User: The target is a HAD family hydrolase from a Chloroflexota bacterium.

Target sequence: MLPKAILFDMDDTILTWDAVAEQAWGKACRISAGKTKLFKSEELFSLINDIREWYYSDPERHRVGRLNLYDSRRTTVKLALEKLGCDDARIADEVAASYGNLKEQITGFFPDAEDTLRELISRGIVLALVTNGEAKTQRAKIERFGLSRYFSVCLIEGELSYGKPDSRMFETALIRLKATPEQSWMVGDDLSYDIAGAQKLGIFSVWHDYGKKGLPENSEVKPDRIVNNISEVLSL

Starting minibinder: SAGVFANLSEAELRAMSDERLFALLFLYLGSGDGSASDKRQAAYAEDILAERGQNFRDWLNRDFNASRRRRRRRRRHRRSRL

Backbone model:
């Protein structure tokens, strides 16, 4: 039975973002390696991924990184290049910029997401978008993909003093949608920020496992439902 | 674009956890050519950490380098299984 209100995460739930990050990094590395011949693209790519995985694994680092995308990307590339013996700041800038441009070119709706949003609205369900990250980057994606036509409420961490999993993010969305936690679902891809965050308020949680990886063994977070495609929300 | 510490006051830096200060300093490593203001604030962040008995380079060595060794060992494990 569908709820009165649904809160949606944006990145890797409605729009591909980290889902295409490896593709974009791989291409950025291949372009640079082809131009300079100072390193193998596979080596640079592997080091970039190691640094990203480490940096974003901690909540405080994650917060700093997602609110400072330019510096996060440039630092990651610079440190990876330094490990390979390349101390050229211009190359670091070029690879980081190439990644950003490629990621934006590749980013788009998950195949079933936009039709699902249209169907939910046609059934009278009110929708809010709740997204972490930089104001400029997130607002630009909302505008580019026309998300305001589906979401009567759009909350962005970088425009506020708080973000997921802070309860204020969910509470503000619910107040504006005129819905209670019991009348509402949260749909997102992040077990900590989206699922555990929503569950603290008694909001029904739907985990978008777009990679089909399943819950980690011994996961302390237990989603109420798991979907691999957003359209499955319609039949829960 | 603005530096990593742009628009952060000394009061804001003092209110931050050690982990957040470390995270900002890590991004500052990539800023090499930052403004004089950004450089001063990075030094102030290191001073705050020192007052708390913390050192950025020690943290980097323990948390960053050790974590990378563990991830490399896990990646080798995964490949041998896949």

Every effect on binding discussed here, like every structure, is a model's prediction, presumably a reasonable guess but not a measurement.

What happens with L27→Y and F64→R, in the binder's second and fourth helices?

Expert: This variant is a far poorer predicted binder than the starting design. Binder L27 lay against target Y55, V64, D71 and S72, and F64 against target I51 and W54. The model now finds no reliable placement for the binder. Tyrosine may crowd its site, or arginine may bring charge to a hydrophobic patch, but the two effects cannot be separated.

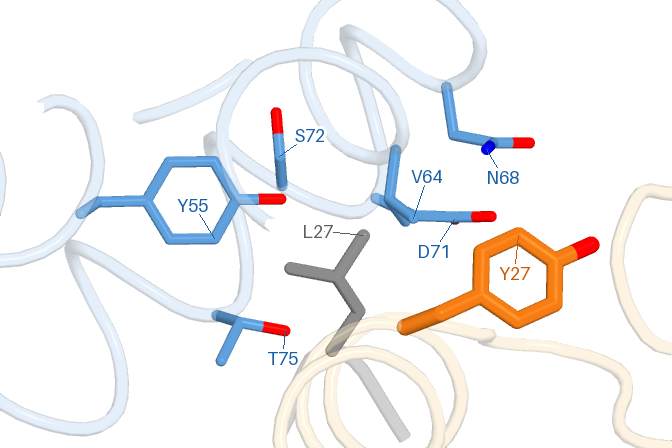
L27→Y near target Y55, V64, D71 and S72, with the old side chain gray, the new one orange and target residues blue. In every panel, a dashed line is a polar contact in that particular model; the text goes by what most predictions agree on, which may be fewer bonds.

User: What about F64→Y alone?

Expert: It ranks about level with the start. Tyrosine keeps the contact with target W54 but loses I51, which suggests that either aromatic ring serves here.

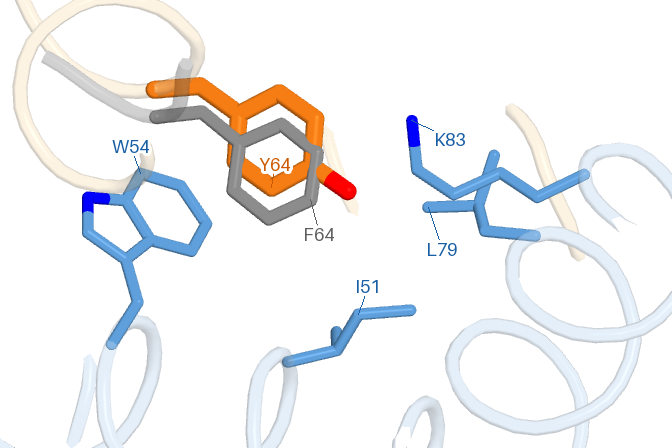
F64→Y beside target I51, W54, L79 and K83.

User: And R71→N, further along the fourth helix?

Expert: The score is essentially unchanged. Arginine formed a salt bridge with target E53, hydrogen-bonded to the D50 backbone and leaned on W54. The shorter, neutral asparagine only rests against E53, while binder A23 gains packing on target Y55. The arginine's interactions appear dispensable.

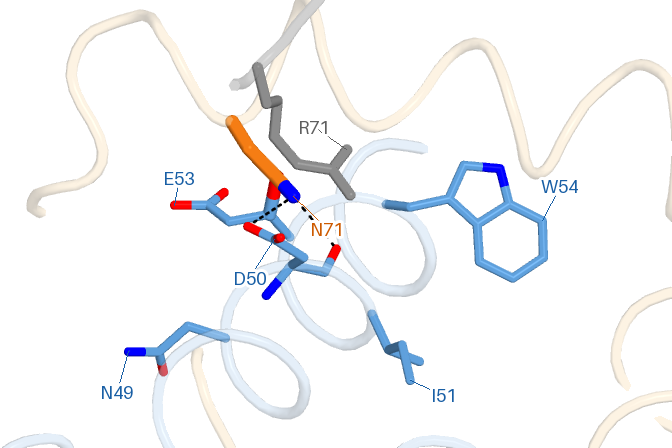
R71→N with target D50, E53 and W54.

User: How does S37→Q, in the third helix, fare?

Expert: It performs much like the start in silico. Neither serine nor glutamine makes lasting contact with the target.

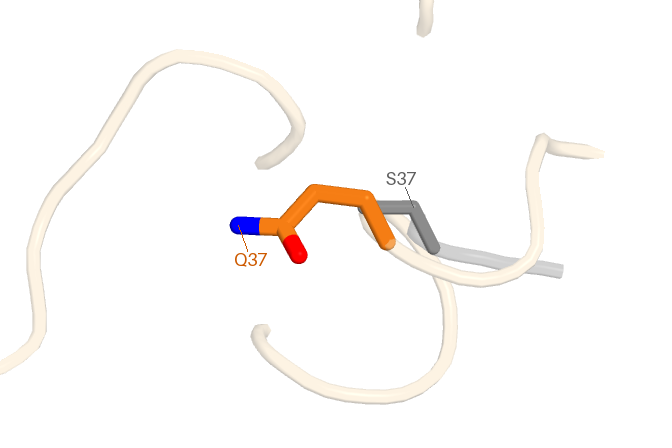
S37→Q, with no target residue near enough to show.

User: What does A2→N do in the N-terminal loop?

Expert: The ranking holds steady. Alanine only grazed target D71, and asparagine has no stable partner. The pose shifts, bringing binder S31, D63 and F64 against target D71, W54 and L79 respectively, without a net benefit.

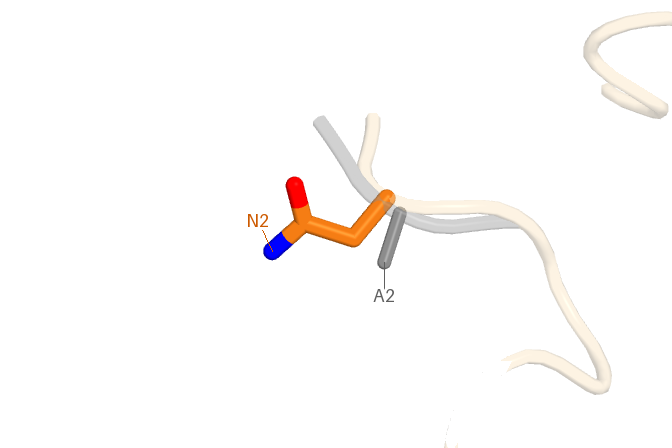
A2→N, with no target residue close by.

User: What about S67→F, in the fourth helix?

Expert: This is a better predicted binder and becomes the best design so far. Serine touched target W54, whereas phenylalanine lies against both W54 and E53. Its broad ring probably covers more of the tryptophan and the glutamate's aliphatic stem.

Other contacts adjust too. Binder R57 gains a salt bridge with target E82, and binder R68 no longer sits by the like-charged target K83. Binder F26 gains a backbone hydrogen bond to target T75 but loses contact with L79.

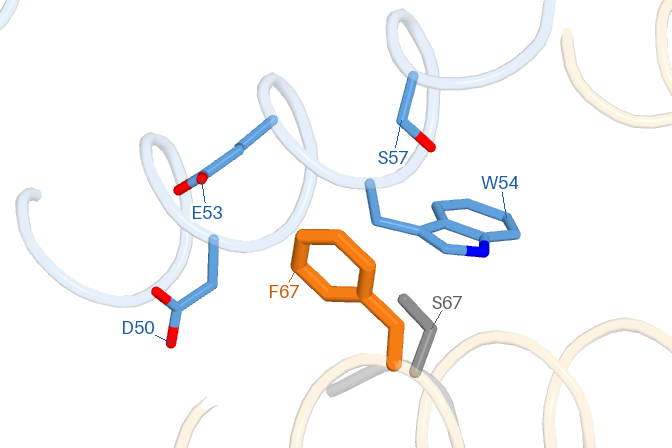
S67→F among target D50, E53, W54 and S57.

User: With F67 in place, what do L27→K and D63→A do?

Expert: The variant ranks far lower, and the model cannot settle on a pose. Binder L27 was nestled among target V64, N68, D71 and S72, while binder D63 hydrogen-bonded to target W54 and paired with R61. Partly burying a lysine could be costly, as could removing the aspartate's polar contacts. Either or both may be responsible.

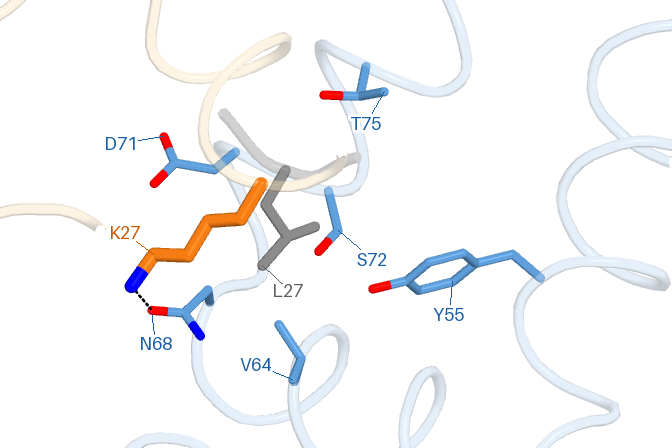
L27→K near target V64, N68, D71 and S72.

User: And S1→M, at the binder's N-terminus?

Expert: It is about as likely to bind, by the model, as the best design so far. Serine had no regular contact, and methionine merely brushes target Y70.

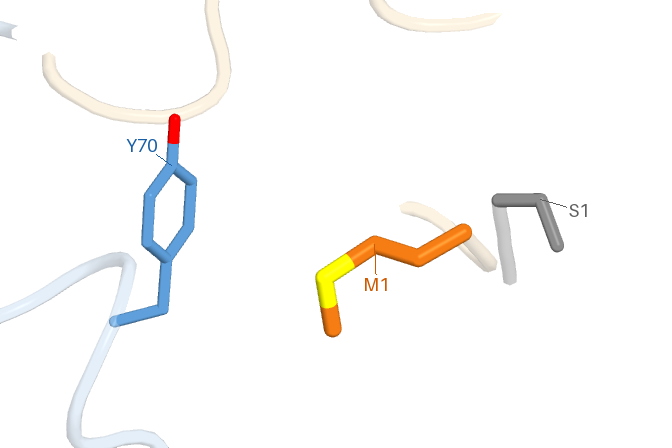
S1→M next to target Y70.

User: How about R20→I, in the second helix, together with R71→K?

Expert: The pair leaves the score about where it was. Binder R20 formed a salt bridge with target E60 but also sat near the positive R63. Isoleucine simply rests on E60, so the lost attraction and lost repulsion may cancel. Lysine at 71 preserves arginine's salt bridges to target D50 and E53.

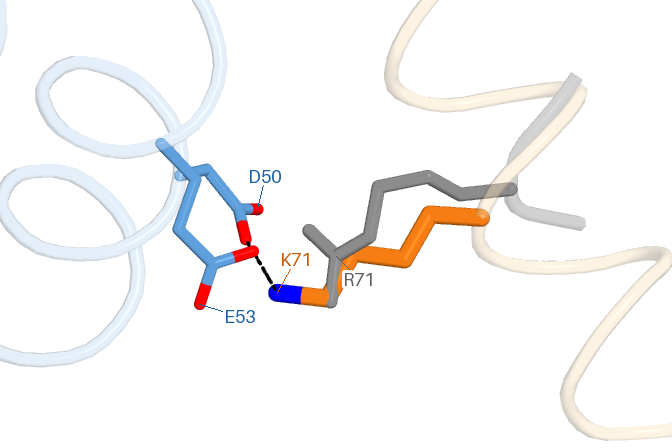
R71→K with target D50 and E53.

User: What if R71→K comes with W59→D, also in the fourth helix?

Expert: Predicted binding is comparable to that of the best design so far. Lysine again holds both salt bridges. Binder W59 lay on target W54 and R61, whereas aspartate makes no steady contact, and binder D63 loses its pairing with R61. However, binder F22 now meets W54 and R61, so another aromatic ring may be filling in.

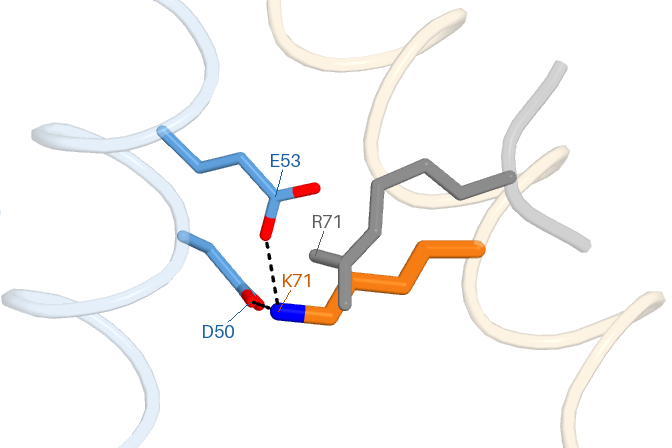
R71→K facing target D50 and E53.

User: Does L82→Y, at the C-terminus, matter?

Expert: It makes no real difference to the ranking. In this comparison, neither side chain stays in contact with the target.

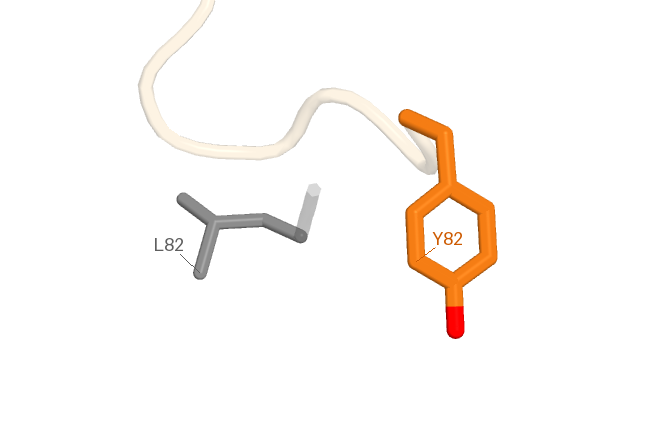
L82→Y, with the old binder overlaid on the new pose and no target residue nearby.

User: What about L27→V with G32→L, in the loop after the second helix?

Expert: This variant is superior by the score and takes over as the best design so far, retaining F67. Valine keeps leucine's contacts with target V64, N68 and S72, giving up D71 and a backbone hydrogen bond to T75. Glycine hardly reached target R74, but the new leucine lies against it, and binder F26 regains target L79.

A compact hydrophobic residue may fit position 27 well, and L32 may benefit from the nonpolar part of the arginine's side chain. Neither substitution appears alone, so the credit belongs to the pair.

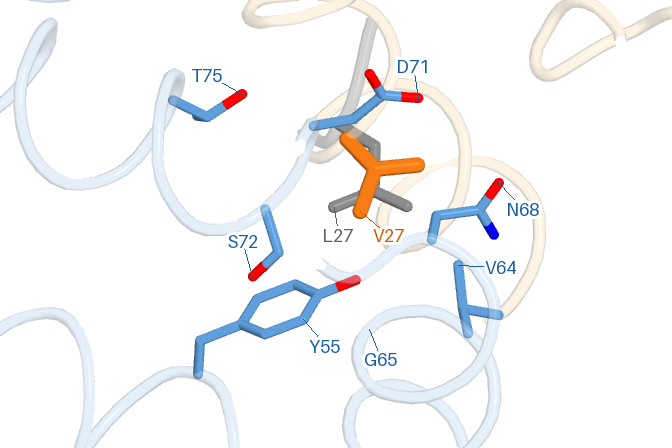
L27→V among target Y55, V64, N68, D71, S72 and T75.

User: From there, what does L32→W do?

Expert: It ranks alongside the best design so far, so L32 stays. Tryptophan keeps target R74 and extends to K78, A92 and D93. Binder D33 also gains a salt bridge with R74, and binder V27 a backbone hydrogen bond to target T75. The contacts do not explain why this wider footprint brings no gain.

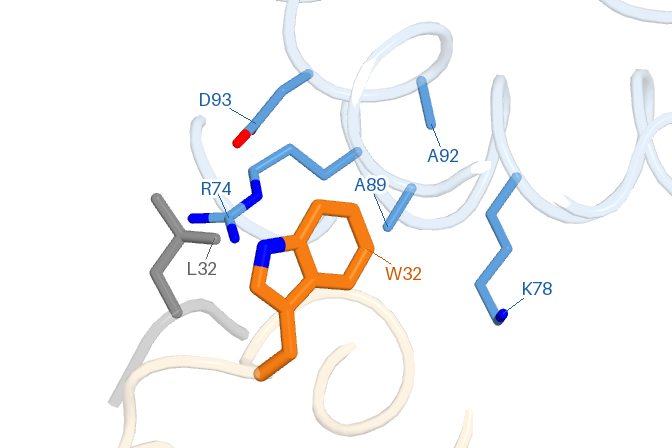
L32→W near target R74, K78, A92 and D93, with the old binder overlaid on the new pose.

User: And the charge reversal R68→E, in the fourth helix?

Expert: In silico, it performs about the same. A salt bridge with target D50 gives way to a glutamate pressed against that same negative residue. This would normally be unfavorable, so the ion pair presumably contributes little.

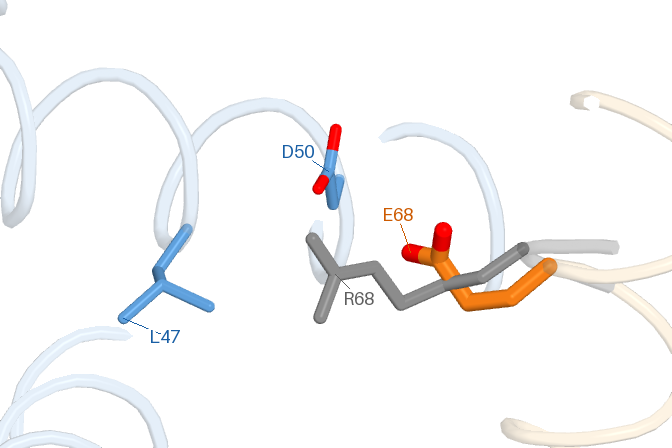
R68→E beside target L47 and D50.

User: What comes of V4→L, in the N-terminal loop, with R57→A, in the fourth helix?

Expert: The variant is less likely to bind, by the model, and is not carried forward. Position 4 only skims the target, at N68 and D71 before and at R63 and N68 after. Alanine at 57 removes the salt bridge with target E82. That loss is the more plausible cause, though a role for L4 cannot be excluded.

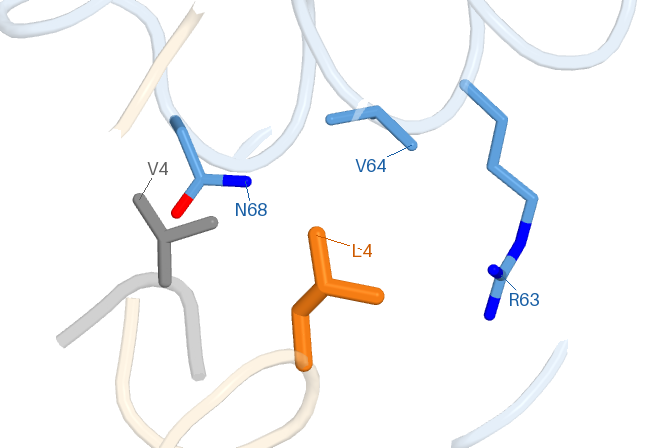
V4→L near target R63, V64 and N68, with the old binder overlaid on the new pose.

User: What about L82→F?

Expert: The score scarcely moves. In the best design so far, the terminal leucine rests on target R66. Phenylalanine loses that contact at no apparent cost.

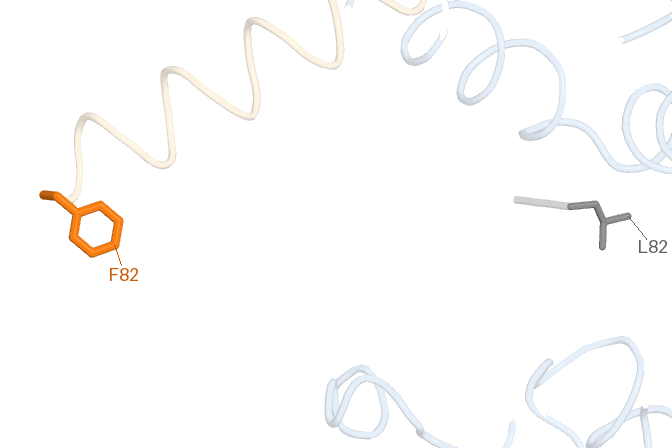
L82→F, with the old binder overlaid on the new pose and no target residue within reach.

User: Which design is best overall, and what does this target want?

Expert: The best carries S67→F, L27→V and G32→L. It is a far better predicted binder than the start, with a confidently modelled interface.

Final sequence: SAGVFANLSEAELRAMSDERLFALLFVYLGSLDGSASDKRQAAYAEDILAERGQNFRDWLNRDFNAFRRRRRRRRRHRRSRL

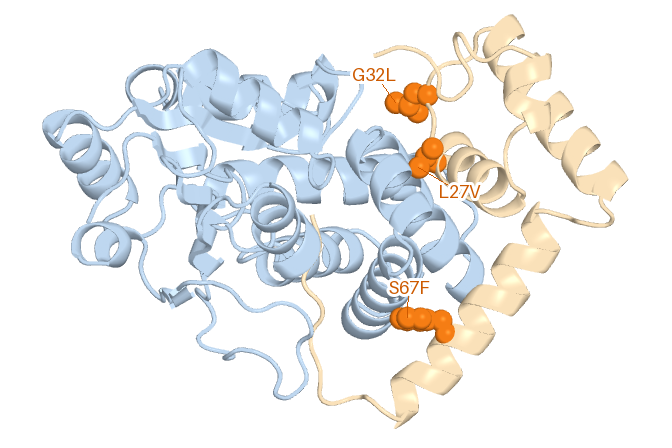
The final complex, with the target pale blue, the binder pale orange and side chains that differ from the start as orange spheres.

The predictions favor a largely hydrophobic interface carried by the binder's second and fourth helices. Binder F26, W59, L60, F64 and F67 gather around target W54. An aromatic ring at 67 has the clearest support, while 64 accepts phenylalanine or tyrosine. Binder A23, L24 and V27 cover target V64, and backbone hydrogen bonds from A23, F26 and G30 reach target Y55, R74 and T75. A compact hydrophobic residue at 27 is favored together with leucine or tryptophan at 32, against target R74.

Among charged residues, binder R57 opposite target E82 and binder D63 by target W54 and R61 seem worth keeping. Positions 20, 68 and 71 tolerate change, and substitutions at 1, 2, 37 and 82 offer no predicted gain. The predictions argue against tyrosine or lysine at 27, arginine at 64 and alanine at 57 or 63, although each of these appears only alongside another substitution.